Student: The target is a STAS domain-containing protein from Maricaulis.

Target sequence: MHRATDVEKSVTRVRFTGVWTMDEFEPNKAMLAELESAAPACVEYDLTNVPAINSAGIGMLILANDRFSKAGIAFQITGATGAVAQILDVAKIRDLITIV

Starting antibody Fv, with heavy (HC) and light (LC) chains each numbered sequentially: VH: EVKLLESGPGLVQPSQTLSLTCTVSGFSSTDYADSWVRQPPGKGLEWIAAIFAGGNERYNSALKSRLSINRDTSKSQVFLKMNSLQTEDTAIYFCTRLLSTSRRQYWGPGTMVTVSS VL: DIQMTQSPPSLSASLGDKVTITCQASQDVLRYLAWYQQKPGKAPRQLIRYADRLVLGTPSRFSGSGSGRDFSFSISNVASEDIASYYCLQQFGIRTFGAGTKLEIK

Folding the sequences together gives this model.
């Protein structure tokens, strides 16, 4: 999993490329700590270039939402299409996290 | 089931410090944000402070130098302190709690604070 | 801070009318905008969140729309119980309310 981060209009976008696996758990925790410290108004996860997401990936989204909510940071997901969008719908992520 | 109740001094003099307490009762999640909102008589709502589940605090920029928000989670209480009161601080003060997961928001009935000599 | 310009400050409607209230943000708030109702002598109640999502218990005659800086709130088929003041609240940054709109039924 690769990520690229930019800031536009107080939104920090994190663009992911590649499949989300359990090996990303520790890098993901480190990234969350950095984002919480920066305290943007909103964090956006861009999944445009994520071809697949499994239960570990869903867990990482839920963790991100929990951490950002506790820090008062808005959180949203963009760019989910195809199989990823379908998995997010089946997992009912829209009930927990804003999907744009 | 969740119930909020503000308590405070009612009448205070200019230059004094306002101390308000919001007591929350009923069953609720542990993951919430608390805010204070005020409304001068006959006027609109003004958001003034919040404290999030992780302890982060946010303040209305115009009031920030005079404000402090704190909580005691063991007693389910949220506190607002405002220094250097002015007559313009006369308002009804509401506390409100937003539950993170359900996104339900609960409000107290408000408490009137009058700043007058 | 983000300033919210709400219009009109008051309006008068007949039962069954459709009314519309607008809010304009001084900067982009994406869709992080809520609408509140406050009946006389009561605490505010959230009706709509995230620009257009009705909160549980909000009658379907209430609606919201917009994104970015421009937002609208409408009541179709206005009823006597809709007598209240209405406020937008941006939730993107440090929260700020619009100045409010008082709805009266003539």
């Amino acid at each position: 999993m690769h990520r690229a981060t930019d800031v536009e209009k107080s939104v920090t976008r994190v663009r992911f490329t590649g499949v989300w696996t359990m090996d990303e758990f520790e890098p993901n925790k480190a990234m969350l700590a950095e984002l919480e410290s920066a305290a943007p108004a909103c964090v956006e996860y861009d999944l445009t270039n994520v071809p697949a997401i499994n239960s570990a990936g869903i867990g990482m989204l839920i963790l991100a939402n929990d951490r950002f909510s506790k820090a008062g940071i808005a959180f949203q997901i963009t760019g989910a299409t195809g199989a990823v969008a379908q998995i997010l719908d089946v997992a009912k992520i829209r009930d927990l996290i804003t999907i744009v | 089931e969740v119930k909020l109740l503000e308590s405070g001094p009612g009448l205070v003099q200019p230059s004094q410090t306002l101390s308000l307490t919001c007591t929350v009762s009923g069953f609720s999640s542990t993951d919430y944000a608390d805010s204070w909102v005020r409304q001068p008589p006959g006027k609109g709502l003004e958001w003034i402070a919040a404290i999030f589940a992780g302890g982060n605090e946010r303040y209305n920029s115009a009031l920030k130098s005079r404000l402090s928000i704190n909580r005691d989670t063991s007693k389910s209480q949220v506190f607002l302190k405002m220094n250097s009161l002015q007559t313009e601080d006369t308002a009804i003060y509401f506390c409100t709690r937003l539950l993170s997961t359900s996104r339900r928001q609960y409000w107290g009935p408000g408490t009137m604070v009058t700043v007058s000599s | 801070d983000i300033q919210m310009t709400q219009s009109p400050p008051s309006l008068s409607a007949s039962l069954g009318d459709k009314v519309t209230i607008t809010c304009q943000a001084s900067q982009d708030v994406l869709r992080y905008l809520a609408w509140y109702q406050q009946k006389p002598g009561k605490a505010p109640r959230q009706l709509i969140r995230y620009a257009d999502r009705l909160v549980l218990g909000t009658p379907s005659r209430f609606s919201g729309s917009g994104s970015g800086r421009d937002f609208s709130f409408s009541i179709s088929n206005v009823a006597s119980e809709d007598i209240a003041s209405y406020y937008c609240l941006q939730q993107f940054g440090i929260r700020t309310f619009g100045a409010g709109t008082k709805l009266e039924i003539k």

Tutor: All structures and binding effects here are model predictions, not experimental findings.

Student: What does HC Asn56→Asp + HC Ser100→Thr + LC Phe92→Tyr do?

Tutor: Computed binding goes down. Originally, HC Asn56 rests on target Ala71, HC Ser100 hydrogen-bonds to target Ser69, and LC Phe92 covers target Ser10, Val11 and Ala41. The variant has no reliable placement, and no single mutation can be blamed. The starting design remains our template, the one to beat.

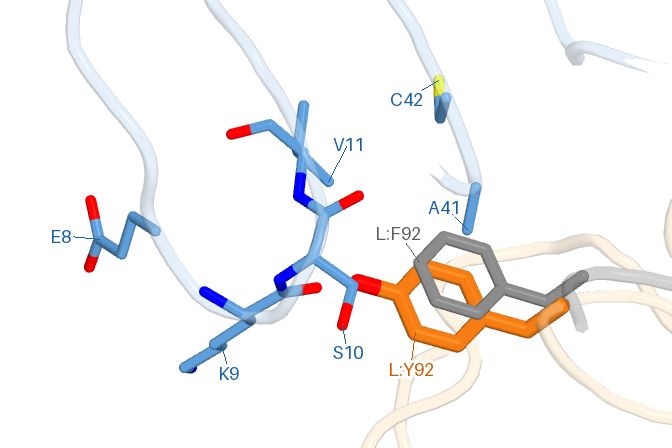
LC Phe92→Tyr overlaid on the earlier pose near target Ser10, Val11 and Ala41, with the old side chain gray, the new one orange and target residues blue. Only one of the repeated predictions is pictured each time, with dashes for its possible hydrogen bonds; the text goes by what most predictions agree on, which may be fewer bonds.

Student: And HC Gly54→Asn, in CDR-H2?

Tutor: Computed binding goes up sharply, making this the template. HC Asn54 keeps glycine's backbone hydrogen bond to target Lys70 and adds packing against Lys70 and Ala71, probably filling unused space beside their helix. The pose shifts: HC Ala53, Asn56 and Arg58 gain hydrogen bonds to the backbone of target Lys70, Glu36 and Pro40, respectively, while some contacts with target Ser69 and Ala71 disappear.

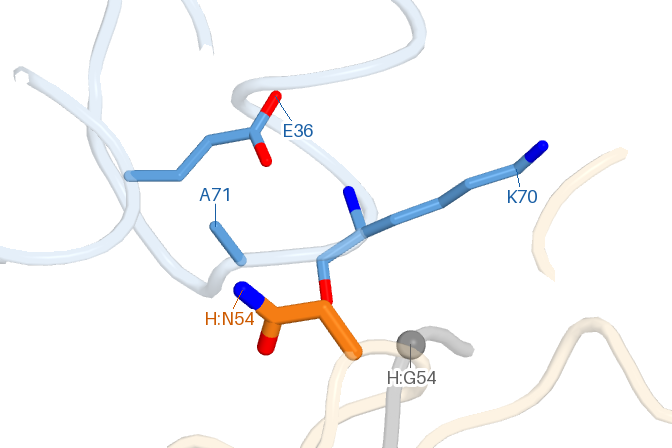
HC Gly54→Asn with target Glu36, Lys70 and Ala71.

Student: How about HC Ala53→Asp + HC Asn54→Leu + LC Tyr32→Phe?

Tutor: It goes down steeply, with no dependable pose computed. In the template, both HC residues hold the backbone of target Lys70, while LC Tyr32 lies on target Ala74 and hydrogen-bonds to the Phe75 backbone. Disturbing that snug loop or removing the tyrosine hydroxyl could each be costly.

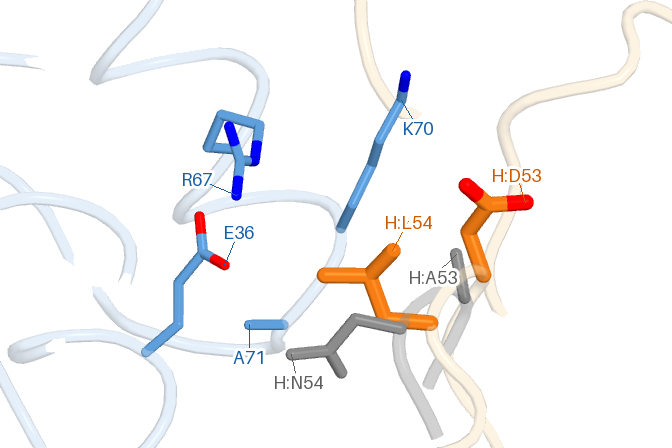
HC Asn54→Leu + HC Ala53→Asp with target Glu36, Arg67, Lys70 and Ala71.

Student: What happens with LC Gly93→Arg, in CDR-L3?

Tutor: Computed binding goes far down. The glycine only grazes target Ala41, and the arginine version cannot be placed with confidence. A long, charged side chain may not fit here, though the contacts don't establish that.

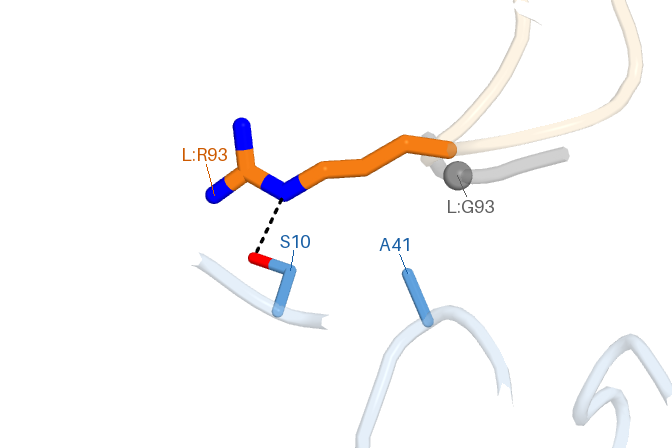
LC Gly93→Arg with target Ser10 and Ala41.

Student: And its neighbor, LC Phe92→Leu?

Tutor: Computed binding goes up substantially, and the template now carries LC Leu92. The ring covered target Val11, Ala41 and Cys42, whereas leucine packs only against Ala41. Meanwhile, LC Tyr32 gains a hydrogen bond to target Gln76 and HC Asn56 settles against target Ala71, although LC Tyr50 loses its bond to target Thr98. A smaller hydrophobic group may let the whole antibody seat better.

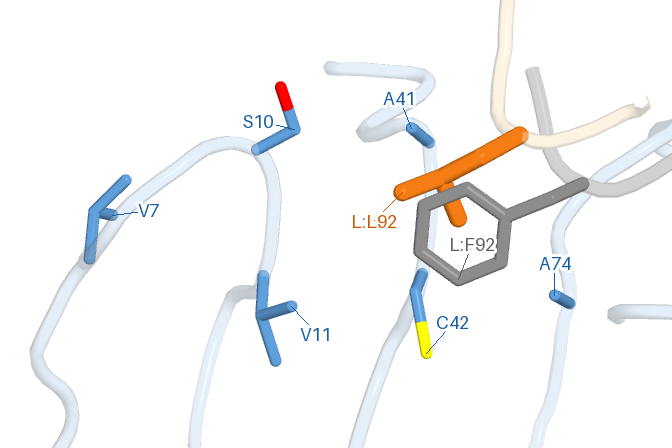
LC Phe92→Leu with target Val11, Ala41 and Cys42.

Student: What about the same swap in CDR-H2, HC Phe52→Leu?

Tutor: Here computed binding goes down heavily. The ring lay against target Ala71 and Gly72, which leucine hardly reaches. HC Asn56 loses its hold on target Glu36 and Ala71, despite a new salt bridge from HC Asp31 to target Lys70. Alanine and glycine leave backbone exposed, which a flat ring probably covers better than a branched chain.

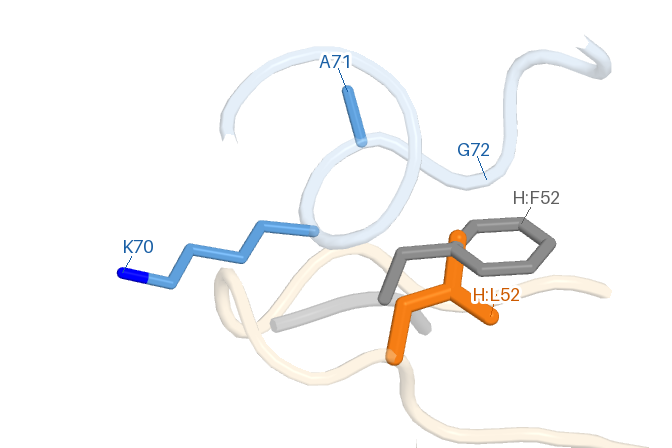
HC Phe52→Leu with target Lys70, Ala71 and Gly72.

Student: How does LC Leu30→Ser fare, in CDR-L1?

Tutor: Computed binding goes down. Leucine brushed target Val11, Cys42 and Gln76; serine brushes Gln76 and Thr98. Losing light hydrophobic cover may matter, but the contacts explain this poorly, since LC Tyr32 and HC Asp31 both gain polar interactions.

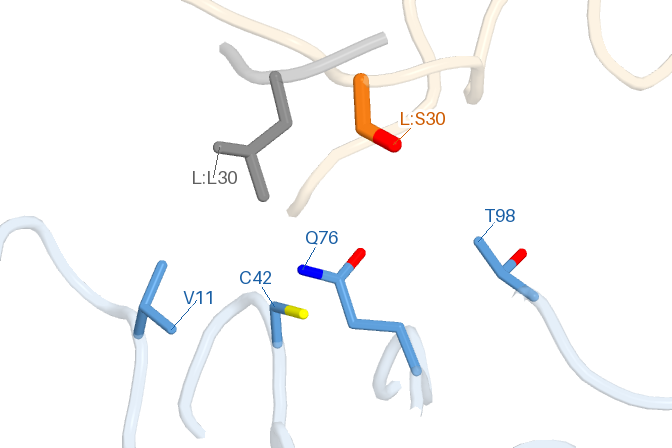
LC Leu30→Ser with target Val11, Cys42, Gln76 and Thr98.

Student: Take HC Asn54→Phe + HC Arg58→Val + LC Tyr50→Gln.

Tutor: Computed binding goes down a long way. HC Phe54 keeps its predecessor's contacts and reaches target Arg67, but HC Val58 cannot replace arginine's hydrogen bonds to the backbone of target Pro40 and Gly72. LC Gln50 hydrogen-bonds to target Thr98, where tyrosine packed. The pose moves, and HC Asn56 releases target Glu36. Losing arginine is a plausible cause, though it is not isolated.

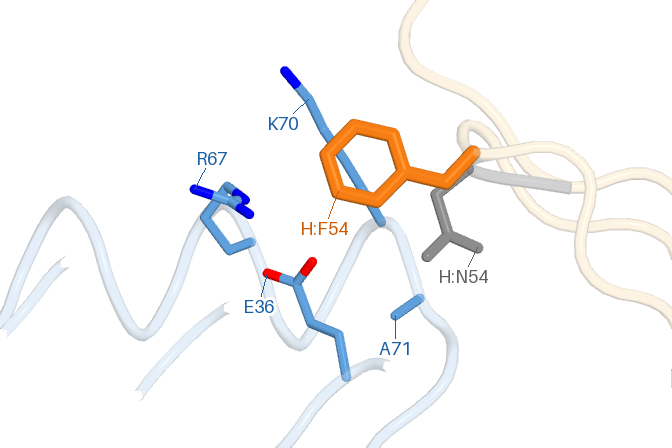
HC Asn54→Phe with target Glu36, Arg67, Lys70 and Ala71.

Student: And HC Phe52→Tyr + HC Ser100→Leu + LC Ile94→Pro?

Tutor: Computed binding goes up, and all three enter the template. HC Tyr52 keeps a ring on target Ala71 and Gly72. In CDR-H3, serine only skimmed target Ser69, whereas HC Leu100 packs against target Lys70, whose long hydrocarbon stem can suit a leucine. HC Asp31 also forms a salt bridge with that lysine. Neither residue at LC 94 makes lasting contact. The credit belongs to the set.

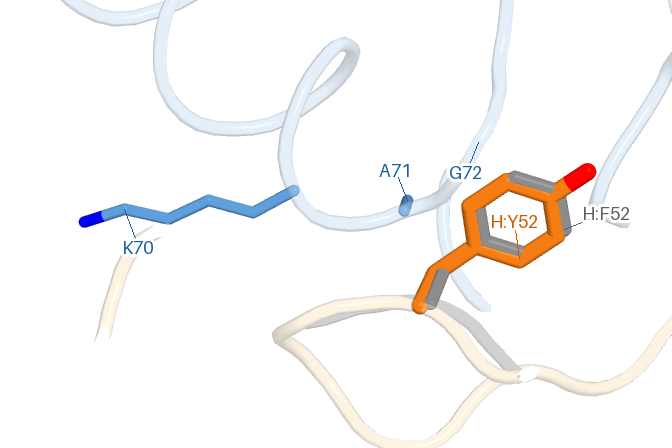
HC Phe52→Tyr with target Lys70, Ala71 and Gly72.

Student: What does HC Asp31→Ile do, in CDR-H1?

Tutor: It sends computed binding down sharply. Isoleucine cannot make aspartate's salt bridge to target Lys70, and no trustworthy pose emerges. A hydrophobic group probably makes a poor partner for the lysine's charged tip.

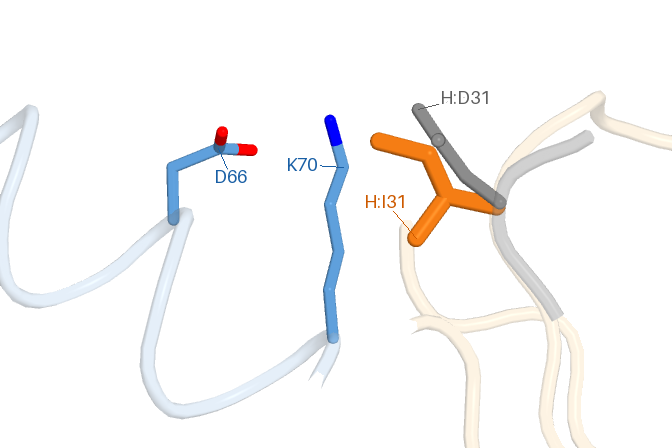
HC Asp31→Ile overlaid on the earlier pose, with target Asp66 and Lys70.

Student: How about HC Tyr52→Leu + LC Leu30→Ile + LC Gly93→Pro?

Tutor: Computed binding goes well down, by a large margin. LC Ile30 firms up contact with target Val11 and Cys42, and LC Pro93 with target Ala41. But HC Leu52 scarcely meets target Ala71 and Gly72, and HC Asn56 and Arg58 lose hydrogen bonds to the target backbone. That resembles the earlier lone leucine at HC 52, making the missing ring the likeliest cause.

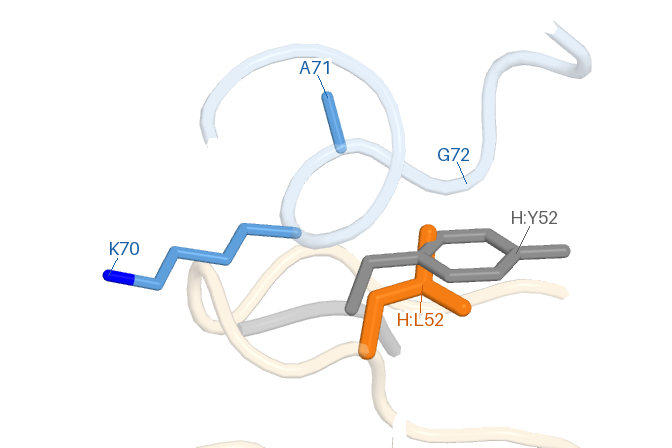
HC Tyr52→Leu with target Lys70, Ala71 and Gly72.

Student: What about LC Leu92→Asp?

Tutor: Computed binding goes down drastically, and the pose becomes uncertain. In this template, leucine sits against target Ser10 and Ala41. Aspartate is similar in size, so the likely problem is putting a charge against a largely nonpolar patch.

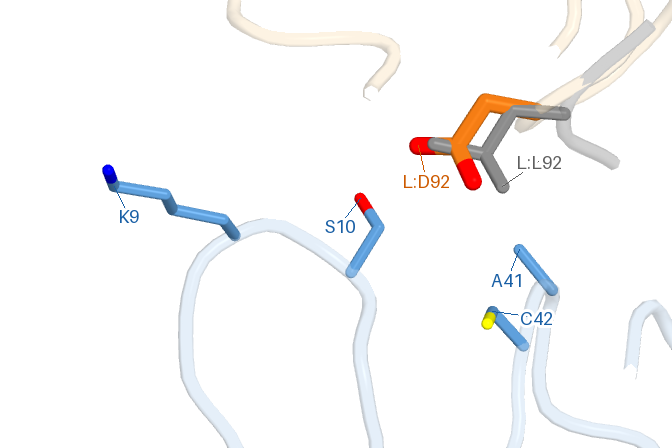
LC Leu92→Asp overlaid on the earlier pose, with target Ser10, Ala41 and Cys42.

Student: And LC Leu92→Phe?

Tutor: Restoring the ring takes computed binding far down. It adds target Val11 and Cys42 to leucine's contacts, yet HC Asn56 and Arg58 lose their bonds to the backbone of target Glu36 and Pro40. Extra bulk here seems to compromise the heavy chain's fit, so touching more residues need not help.

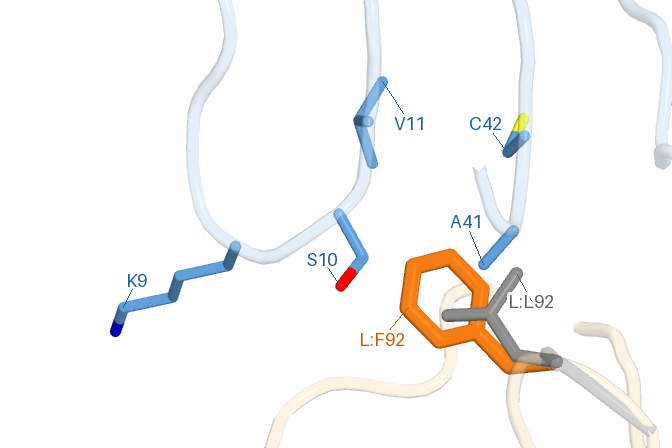
LC Leu92→Phe with target Ser10, Val11, Ala41 and Cys42.

Student: What happens with LC Asp28→Tyr, in CDR-L1?

Tutor: Computed binding stays about level, so the template keeps aspartate. Tyrosine packs against target Lys9, which aspartate only grazed, and LC Leu30 closes onto target Val11. Contact with this loop, probably at the interface's edge, seems to add little.

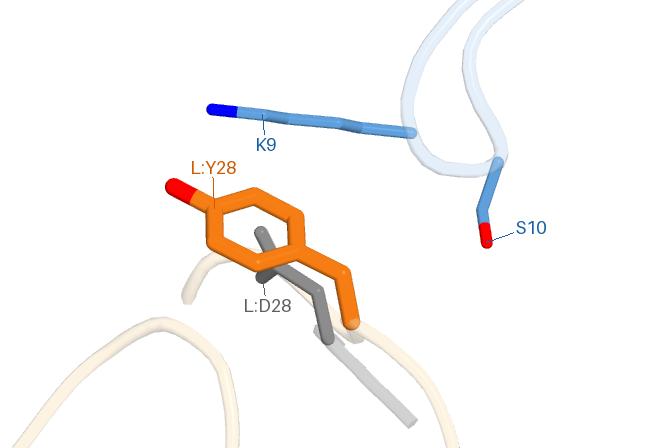
LC Asp28→Tyr with target Lys9 and Ser10.

Student: And HC Tyr52→Arg?

Tutor: Computed binding goes down severely, leaving no convincing pose. The ring on target Ala71 and Gly72 gives way to a flexible, positive side chain near target Lys70. Lost flat packing, perhaps with charge repulsion, would account for it.

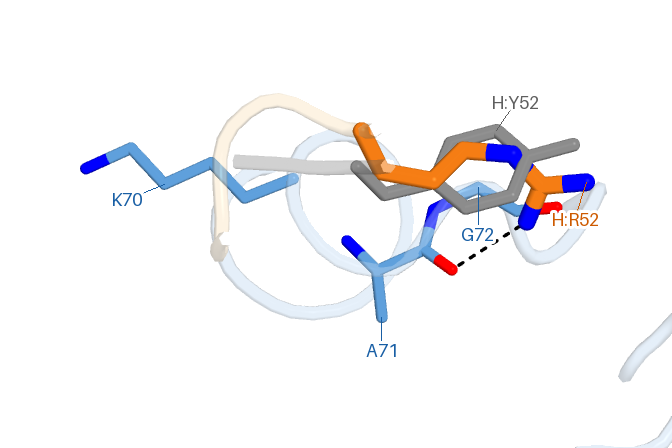
HC Tyr52→Arg with target Lys70, Ala71 and Gly72.

Student: How does HC Asp31→Asn fare?

Tutor: Computed binding goes down, though less than with isoleucine. Asparagine still touches target Lys70, but the salt bridge is gone. Since the shape hardly changes, the negative charge itself appears to help.

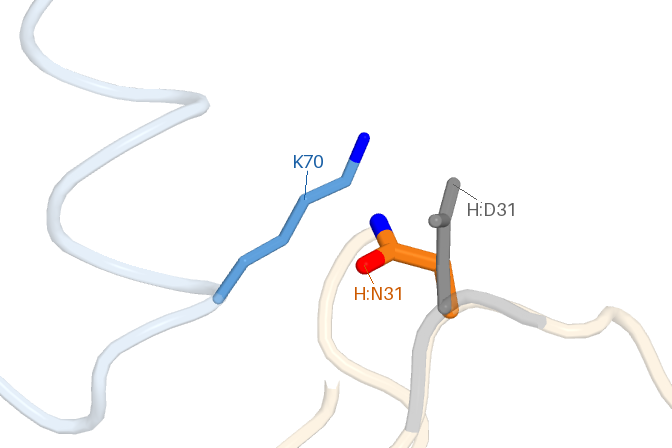
HC Asp31→Asn with target Lys70.

Student: What about HC Asn56→Arg?

Tutor: Down goes computed binding. Arginine retains the hydrogen bonds to the backbone of target Glu36 and Ala71, but packs on Ala39 instead of Ala71. Nearby HC Arg58 loses its bonds to target Pro40 and Gly72, while HC Arg103 gains one to target Leu96. The adjacent arginines at HC 56 and 58 may crowd or repel each other.

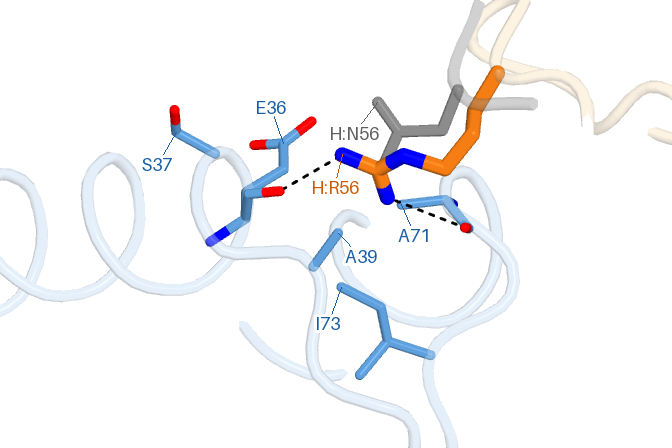
HC Asn56→Arg with target Glu36, Ala39 and Ala71.

Student: And HC Asn54→Gln + LC Tyr32→Trp + LC Leu92→Phe?

Tutor: Computed binding goes down. HC Gln54 preserves asparagine's contacts, and LC Trp32 keeps target Ala74 and Gln76 while extending to Phe75 and Thr98. LC Phe92 again spreads onto target Val11 and Cys42, and the heavy chain's bonds to target Glu36 and Pro40 again disappear. The drop is smaller than with LC Phe92 alone, so the other mutations together may partly compensate.

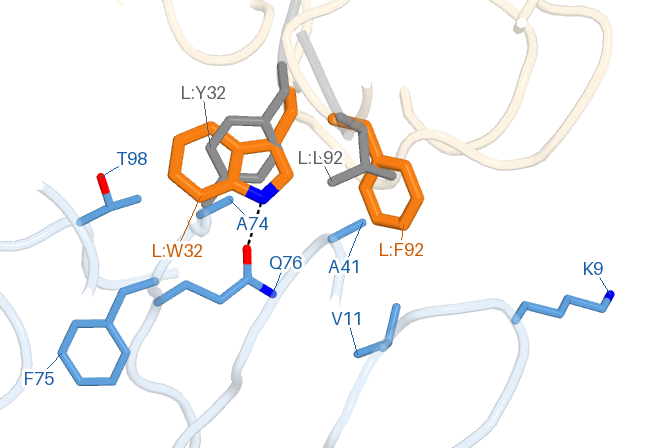
LC Tyr32→Trp + LC Leu92→Phe with target Val11, Ala41, Ala74, Gln76 and Thr98.

Student: Which design comes out best overall?

Tutor: The template carrying HC Phe52→Tyr + HC Gly54→Asn + HC Ser100→Leu + LC Phe92→Leu + LC Ile94→Pro. Its computed binding is far above the start, and its interface is confidently predicted.

Final sequence: VH: EVKLLESGPGLVQPSQTLSLTCTVSGFSSTDYADSWVRQPPGKGLEWIAAIYANGNERYNSALKSRLSINRDTSKSQVFLKMNSLQTEDTAIYFCTRLLLTSRRQYWGPGTMVTVSS VL: DIQMTQSPPSLSASLGDKVTITCQASQDVLRYLAWYQQKPGKAPRQLIRYADRLVLGTPSRFSGSGSGRDFSFSISNVASEDIASYYCLQQLGPRTFGAGTKLEIK

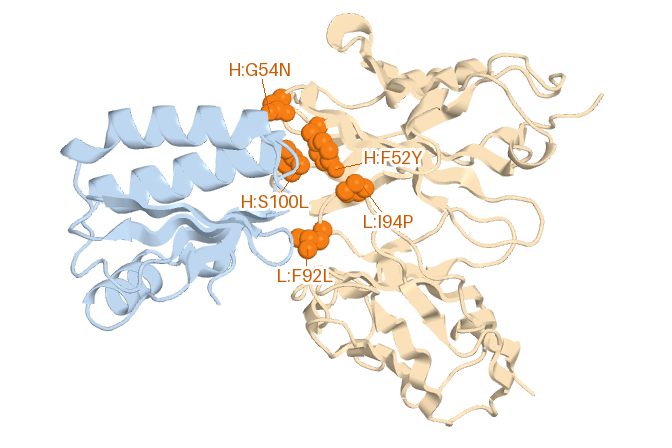
The whole final complex, with the target pale blue, the antibody pale orange and side chains that differ from the start as orange spheres.

Student: So what does this target want from a binder?

Tutor: The predictions favor a close fit around target Lys70, Ala71 and Gly72: a negative charge at HC 31, an aromatic ring at HC 52, and asparagine rather than glycine at HC 54. HC Ala53 and Leu100 also rest on that lysine, though neither is tested alone. HC Asn56 and Arg58 supply hydrogen bonds to the target backbone at Glu36, Ala71, Pro40 and Gly72, and losing these repeatedly accompanies lower computed binding.

On the light chain, they favor a medium hydrophobic side chain at LC 92, against target Ser10 and Ala41, and leucine over serine at LC 30. LC Tyr32 and Tyr50 cover target Ala74, Gln76 and Thr98, though their individual importance is unresolved.

They argue against leucine or arginine at HC 52, removing the charge at HC 31, arginine at HC 56 or LC 93, and aspartate or phenylalanine at LC 92. Added packing tends not to pay when it costs the CDR-H2 hydrogen bonds.